# Substitutions in a minibinder against a DUF503 protein

The target is a DUF503 domain-containing protein from Eubacteriales.

Target sequence: MFVTKMLISITIYDALSLKDKRMVVKSIVERIRSRFNVSVCEAADNDKWQVSDLGFSFVSNESKYNEKTIEKVINFIDNDDRVEITNIDKEMYSYEKSIK

Starting binder: EKARIREGETLEEWKERFRERDELVKEVLEKSDPNLLKKLQNLQPDTPEYRENFEKAMRIRESSPSLRKYSDKRIQAALLVLIFGRL

Computed backbone of the complex, before any changes:
């Protein structure tokens, strides 16, 4: 079993207020949840507006499927004209059943 | 010019392209107005003063041939990274 955690940092081009940022972030988060089998949320909150950190976690039985999910999520966000990705951090963990 | 990791590019190579862009933007901004970045870092983003100074910073693209390869959106993103100090 492979578990991936990922952090994607974005800037929001036309945010004039915290409300504008939250509307854009909510839209992206909800669309990701509907299209991909991942957990997603805004990972760092609210004292910075025009920027946001999106946190992700997901599992699969093969590391290559996690790598494909990473690529698809990145491309989905990058195709949104309201934002730009400025950083990506990711880690993958393997879990194997211990036999005693 | 897109933010996507290019075919055959590692994540670290992708991050280096952003560092190169952001460092160049910082150099041009500091040469043009050495105090502007620090001013923006201390202003509240929802104020007219922040917006006016941010727009002033955005004009470095027009005055610098080295930045013309980047779109306005790319320059805006670099400024936001510099102002907010990343993650």
């Amino acid at each position: 079993m492979f578990v991936t955690k990922m952090l994607i940092s974005i800037t929001i081009y036309d945010a004039l207020s915290l409300k504008d940022k939250r509307m854009v972030v909510k839209s992206i988060v909800e669309r990701i949840r509907s299209r991909f089998n991942v957990s997603v949320c805004e990972a760092a909150d609210n004292d910075k507006w025009q920027v946001s950190d999106l946190g992700f976690s997901f599992v699969s039985n093969e590391s290559k499927y996690n790598e494909k999910t990473i690529e698809k999520v990145i491309n989905f966000i990058d195709n949104d004209d309201r934002v730009e990705i400025t950083n990506i951090d990711k880690e993958m963990y393997s879990y194997e059943k211990s036999i005693k | 010019e897109k933010a996507r990791i290019r075919e055959g590019e590692t994540l670290e190579e992708w991050k280096e392209r952003f560092r190169e862009r952001d460092e160049l933007v910082k150099e041009v901004l500091e040469k043009s107005d050495p105090n502007l970045l620090k001013k923006l870092q201390n202003l509240q983003p929802d104020t007219p003063e922040y917006r006016e100074n941010f727009e002033k910073a955005m004009r470095i693209r027009e005055s610098s041939p080295s930045l013309r390869k980047y779109s306005d959106k790319r320059i805006q993103a670099a400024l936001l990274v510099l102002i907010f100090g990343r993650l």

All structures and binding outcomes here are computed predictions, not measurements.

## Step 1: L87Y

Were the binder to carry L87Y, how would it fare relative to the starting design?

Result: Likely on par, so the starting design remains the incumbent, the best so far. Binder position 87 ends the chain in a loop, where neither leucine nor tyrosine holds on to the target.

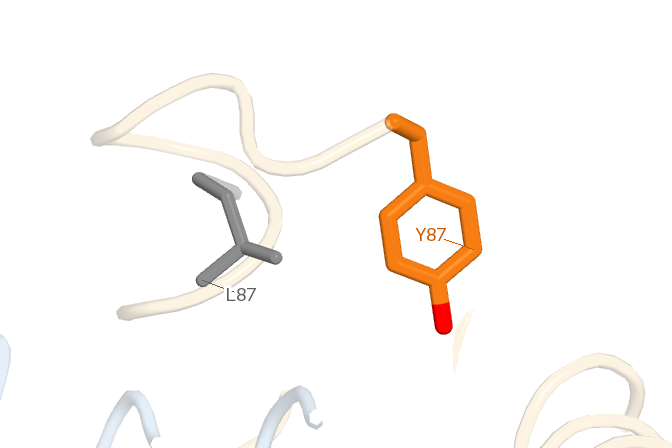
L87Y is shown with the old binder overlaid on the new pose, the old side chain gray and the new orange; target residues, blue in the close-ups, are too distant to appear here. These views use one predicted model apiece and draw its polar contacts as dashes; a bond that most other predictions lack is treated as absent in the text.

## Step 2: K15R+Q76R

K15R+Q76R: keep or toss, binding-wise?

Result: Toss; predicted binding worsens. In the incumbent, K15 on helix 1 hydrogen-bonds to the backbone of target I88 and forms a salt bridge with target D89, while Q76 on helix 4 rests against target Y13. The variant cannot be placed reliably on the target, so neither arginine can be singled out.

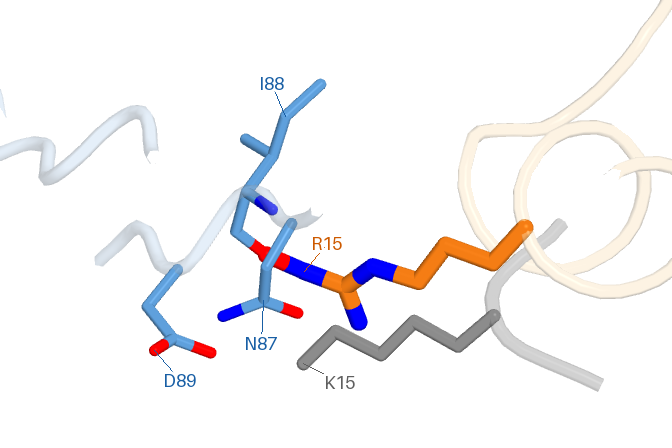
K15R is shown with target N87, I88 and D89.

## Step 3: L80D

If we introduce L80D, should we expect the binder to improve?

Result: No, expect a decline. Binder L80, on helix 4, lies against target T11 and Q50, and with aspartate no dependable binding arrangement emerges. A short, charged side chain probably loses that packing and is costly to shield from water.

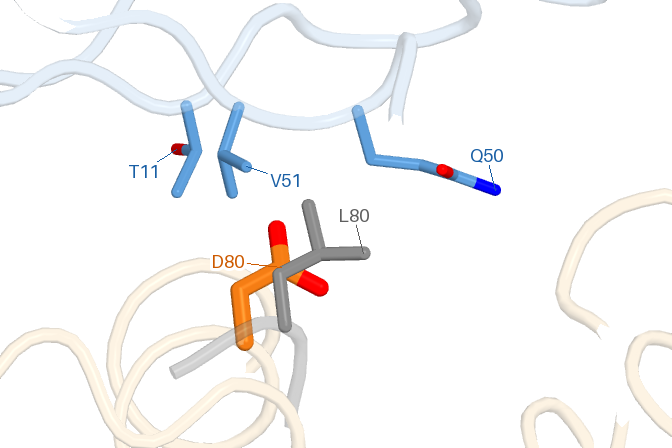
L80D is shown with target T11, Q50 and V51.

## Step 4: K15R+Q76L

Does K15R+Q76L gain or lose affinity compared with the incumbent?

Result: It loses predicted affinity. Its placement is uncertain, leaving the fate of the contacts with target I88, D89 and Y13 unknown. Sharing K15R with step 2 makes that substitution a suspect, but both variants also remove binder Q76.

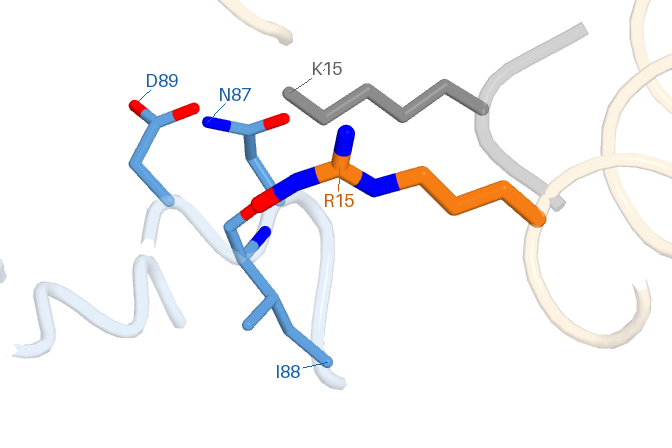
K15R appears beside target N87, I88 and D89.

## Step 5: R4S+Y50R

What is the verdict on R4S+Y50R: tighter, looser or the same binding?

Result: About the same, by prediction, and the incumbent stays. Binder loop residue R4 hydrogen-bonds to target N75 and pairs with target D78, contacts that serine gives up. On binder helix 3, R50 preserves the tyrosine's hydrogen bond to target Q50. The R4 contacts seem dispensable, unless the two changes offset each other.

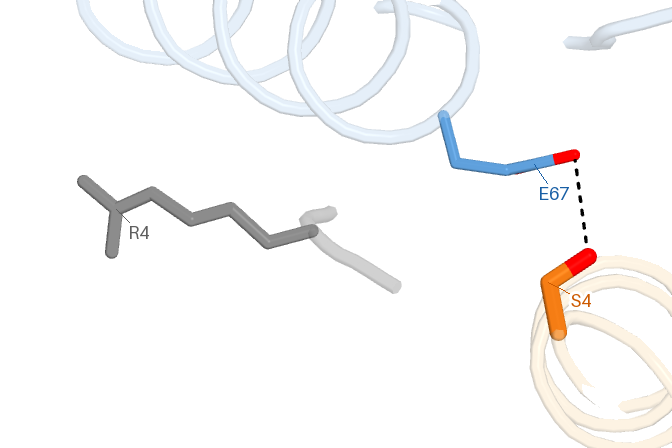
R4S is shown with target E67, the old binder overlaid on the new pose.

## Step 6: F18W+R86Q

Were the binder to carry F18W+R86Q, how would it fare?

Result: Likely on par with the incumbent, which stays. Binder F18, on helix 1, only grazes target E84, I85 and T86, and binder loop residue R86 just reaches target K48. Neither replacement makes a lasting contact, so there is apparently little to lose.

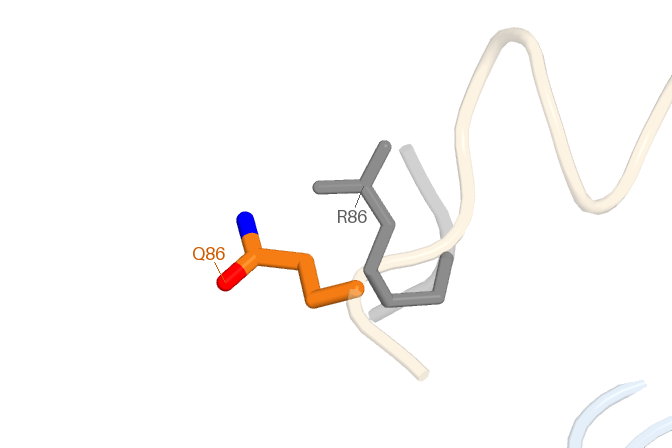
R86Q is shown, with no target residue near enough to draw.

## Step 7: L87R

L87R: keep or toss, binding-wise?

Result: Either; predicted binding is essentially unaffected, and leucine stays. Arginine, like leucine and tyrosine, finds no stable partner on the target, suggesting that the binder's last residue lies outside the interface.

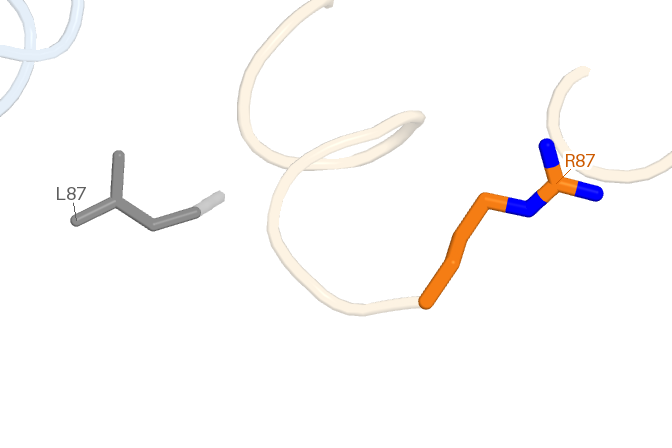
L87R is shown with the old binder overlaid on the new pose and no target residue in range.

## Step 8: L80Y+R86Q

If we introduce L80Y+R86Q, should we expect the binder to improve?

Result: No, expect no meaningful change; neither is adopted. Binder Y80 lies against target T11 and Q50 as leucine does, while binder Q86 loses the faint touch on target K48. Binder Y50 also loses its hydrogen bond to target Q50. Set beside L80D, this suggests that position 80 accepts different bulky, uncharged side chains.

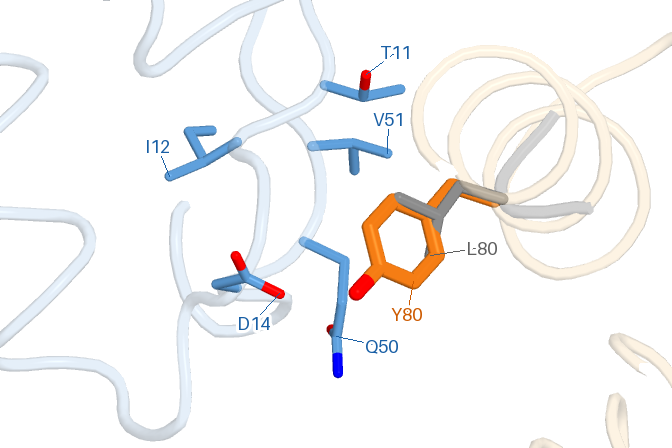
L80Y is shown with target T11, I12, D14, Q50 and V51.

## Step 9: K73R

Does K73R gain or lose affinity compared with the incumbent?

Result: Neither; predicted affinity is conserved, and the incumbent stands. Binder K73, on helix 4, leans on target Y13 and hydrogen-bonds to the backbone of target D81. Arginine does both and adds a salt bridge to target D14. The contacts do not explain why that brings no gain.

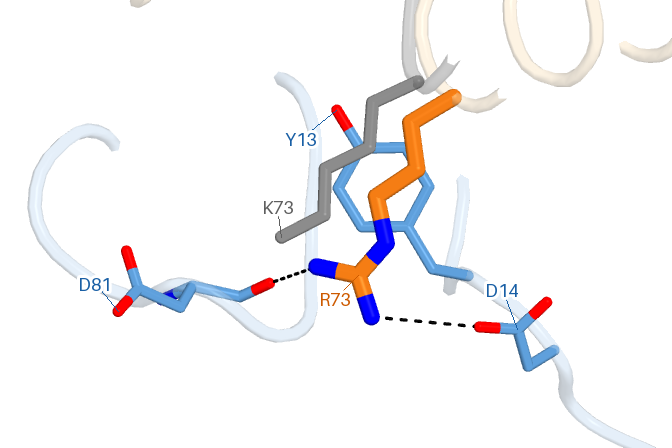
K73R is shown with target Y13, D14 and D81.

## Step 10: K73R+R74K

What is the verdict on K73R+R74K: tighter, looser or the same?

Result: The same, as modelled, so nothing is carried forward. Binder R73 again reaches target D14. Next to it on helix 4, K74 retains the arginine's salt bridge with target E84, so either positive side chain appears to serve there.

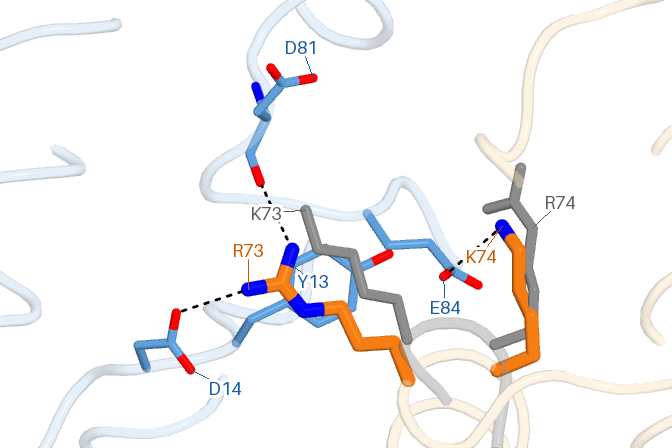
K73R+R74K is shown with target Y13, D14, D81 and E84.

## Step 11: F84Y

Were the binder to carry F84Y, how would it fare?

Result: Likely better, and it becomes the incumbent. Binder F84, on helix 4, sits against target K48 and V51. Tyrosine keeps both and also meets target Q50. The ring probably preserves the packing while the hydroxyl suits the polar groups beside it.

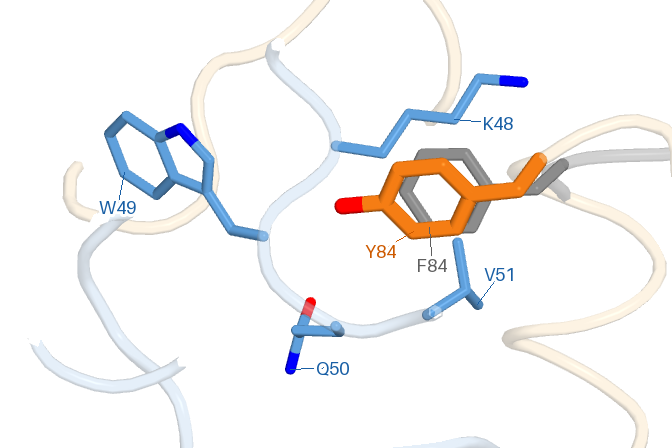
F84Y is shown with target K48, W49, Q50 and V51.

## Step 12: K73R+A77S

K73R+A77S: keep or toss, binding-wise?

Result: Keep; predicted binding improves greatly, and both join F84Y in the incumbent. Binder R73 stays against target Y13 and adds the salt bridge to target D14. A helical turn along, binder A77 merely touches target E84, whereas serine also hydrogen-bonds to it and to target T11, adding a polar group with little bulk. The neutral step 9 hints that serine matters, but A77S is not tested alone, so the gain belongs to the pair.

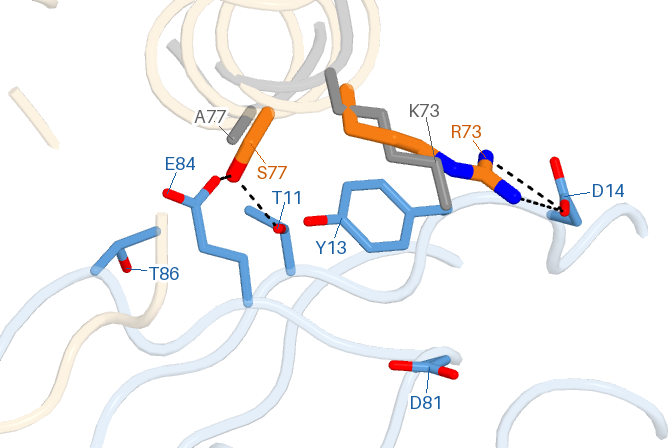
K73R+A77S is shown with target T11, Y13, D14, D81, E84 and T86.

## Step 13: F18I

If we introduce F18I, should we expect the binder to improve?

Result: Yes, a large improvement is expected, and F18I joins the incumbent. Before the substitution, binder F18 presses on target E84; isoleucine only brushes target T86. These contacts do not account for the gain. Removing the ring may give target E84 room to settle among its polar partners, which tryptophan in step 6 would not do, but this is conjecture.

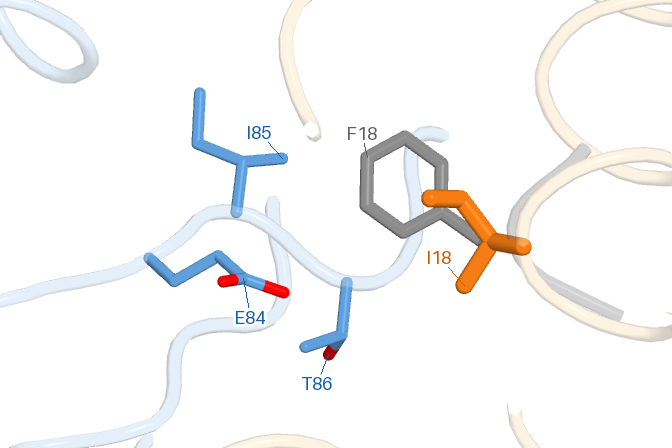
F18I is shown with target E84, I85 and T86.

## Step 14: Q76L

Does Q76L gain or lose affinity compared with the incumbent?

Result: It loses predicted affinity, so glutamine stays. Binder Q76 now both rests on target Y13 and hydrogen-bonds to its backbone. Leucine keeps the packing but its side chain cannot make the bond, the likely reason for the decline. K15R therefore need not be the cause in step 4.

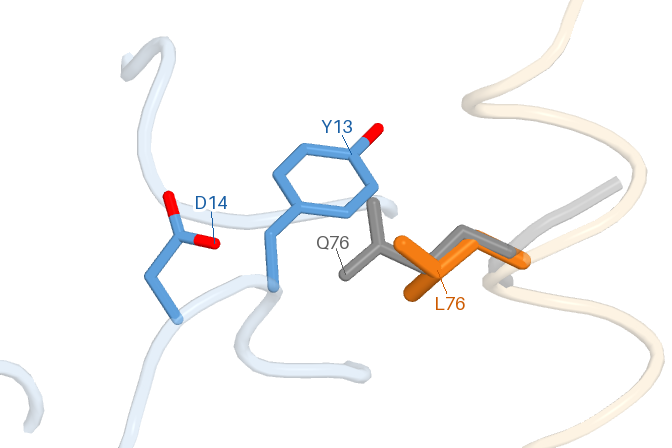
Q76L is shown with target Y13 and D14.

## Step 15: Y84F

What is the verdict on Y84F: tighter, looser or the same?

Result: Looser, by prediction. In the incumbent, Y84 hydrogen-bonds to the backbone of target Q50. Phenylalanine still covers target K48, Q50 and V51, and its own backbone bonds to K48, but the bond to Q50 goes, as does that between binder Q76 and target Y13. The hydroxyl thus seems to contribute beyond the ring's packing.

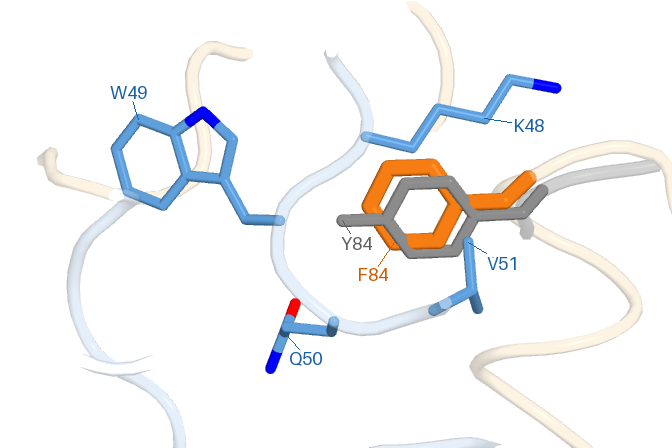
Y84F is shown with target K48, W49, Q50 and V51.

## Step 16: Y84R

Were the binder to carry Y84R, how would it fare?

Result: Likely worse than the incumbent. Arginine stays on target V51 and forms a salt bridge with target D45, but abandons target K48 and Q50. The new charge pair apparently cannot repay the loss of the ring and its hydrogen bond.

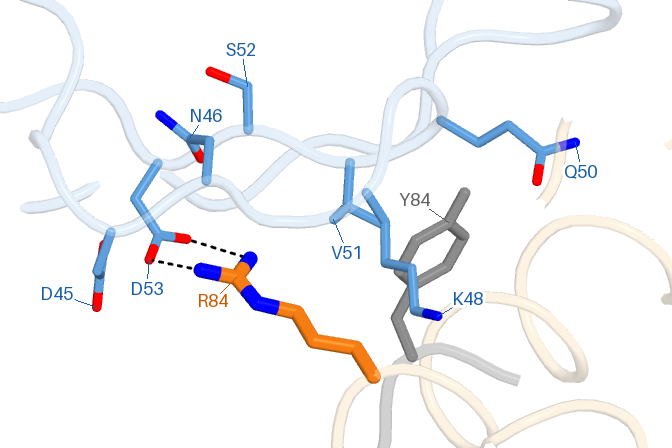
Y84R is shown with target residues including D45, K48, Q50 and V51.

## Step 17: A3Y+R73V

A3Y+R73V: keep or toss, binding-wise?

Result: Toss; predicted binding worsens sharply. In the incumbent, loop residue A3 tucks against target E84, whereas the much larger tyrosine makes no persistent contact. Binder V73 still touches target Y13 but, short and uncharged, cannot pair with target D14. Either loss, or both, could be responsible.

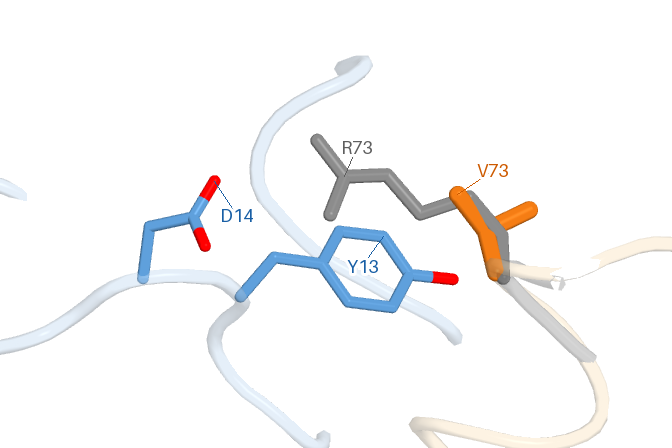
R73V is shown with target Y13 and D14.

## Step 18: Y84T

If we introduce Y84T, should we expect the binder to improve?

Result: No, expect a decline. Threonine touches target K48 and V51 but loses target Q50, and binder Q76 loses its bond to the backbone of target Y13. A hydroxyl alone seems insufficient without the ring to carry it far enough.

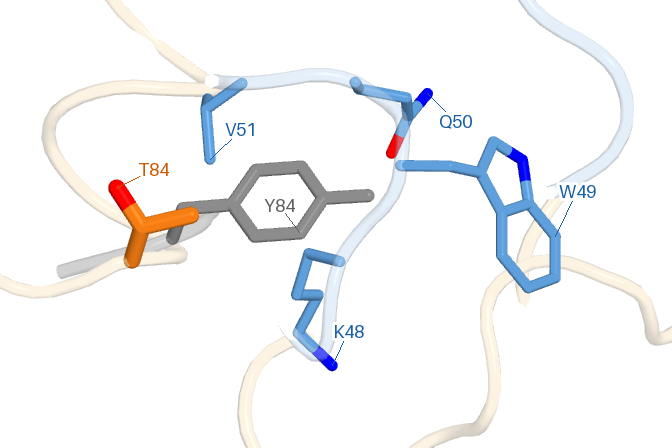
Y84T is shown with target K48, W49, Q50 and V51.

## Step 19: K15Q+R21K

Does K15Q+R21K gain or lose affinity compared with the incumbent?

Result: It loses predicted affinity and is set aside. On binder helix 1, Q15 keeps the bond to the backbone of target I88 and adds one to target N87, but forfeits the salt bridge with target D89. Binder K21 still pairs with target E84, while binder W14 slips off target T86 and N87. The lost charge is a plausible cause, though neither substitution is isolated.

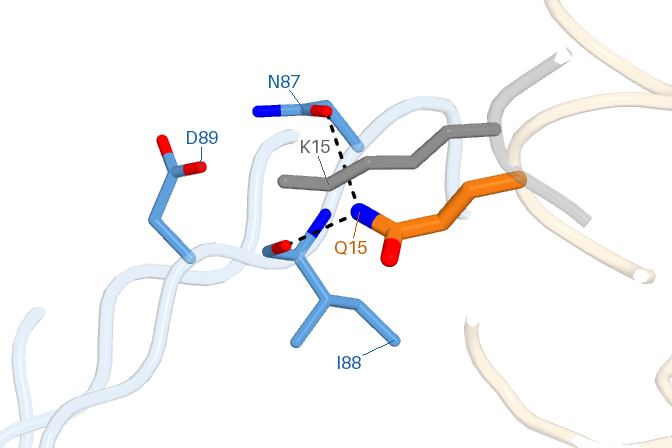
K15Q is shown with target N87, I88 and D89.

## What the predictions favor

The best design carries F18I+K73R+A77S+F84Y and is predicted to bind far better than the start, with a confidently modelled interface.

Final binder: EKARIREGETLEEWKERIRERDELVKEVLEKSDPNLLKKLQNLQPDTPEYRENFEKAMRIRESSPSLRKYSDRRIQSALLVLIYGRL

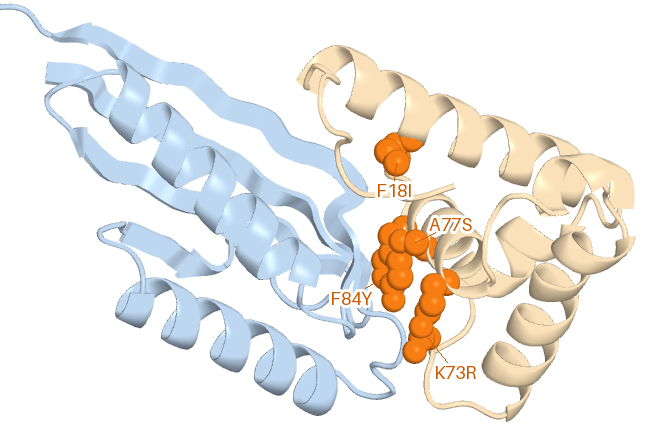
The final complex has the target in pale blue and the binder in pale orange, with side chains that differ from the start as orange spheres.

Two binder helices carry most of the modelled interface. On helix 1, hydrophobic L11 and W14 cover the target strand from I85 to K90, while positive K15 and R21 pair with target D89 and E84. At binder position 18, the predictions favor isoleucine over phenylalanine despite its slight contact.

On binder helix 4, they favor arginine at 73 together with serine at 77, reaching target D14, T11 and E84, and retain a positive residue at 74. They prefer glutamine at 76 for the backbone of target Y13, a bulky uncharged residue at 80, and tyrosine at 84, with both ring and hydroxyl, for target K48, Q50 and V51.

The predictions disfavor aspartate at binder position 80, leucine at 76, and phenylalanine, arginine or threonine at 84. They also disfavor A3Y+R73V and every tested pair that replaces binder K15, while changes at the binder's last residue make little difference. An added salt bridge alone does not ensure better predicted binding; this target appears to reward polar contacts that leave the existing packing intact.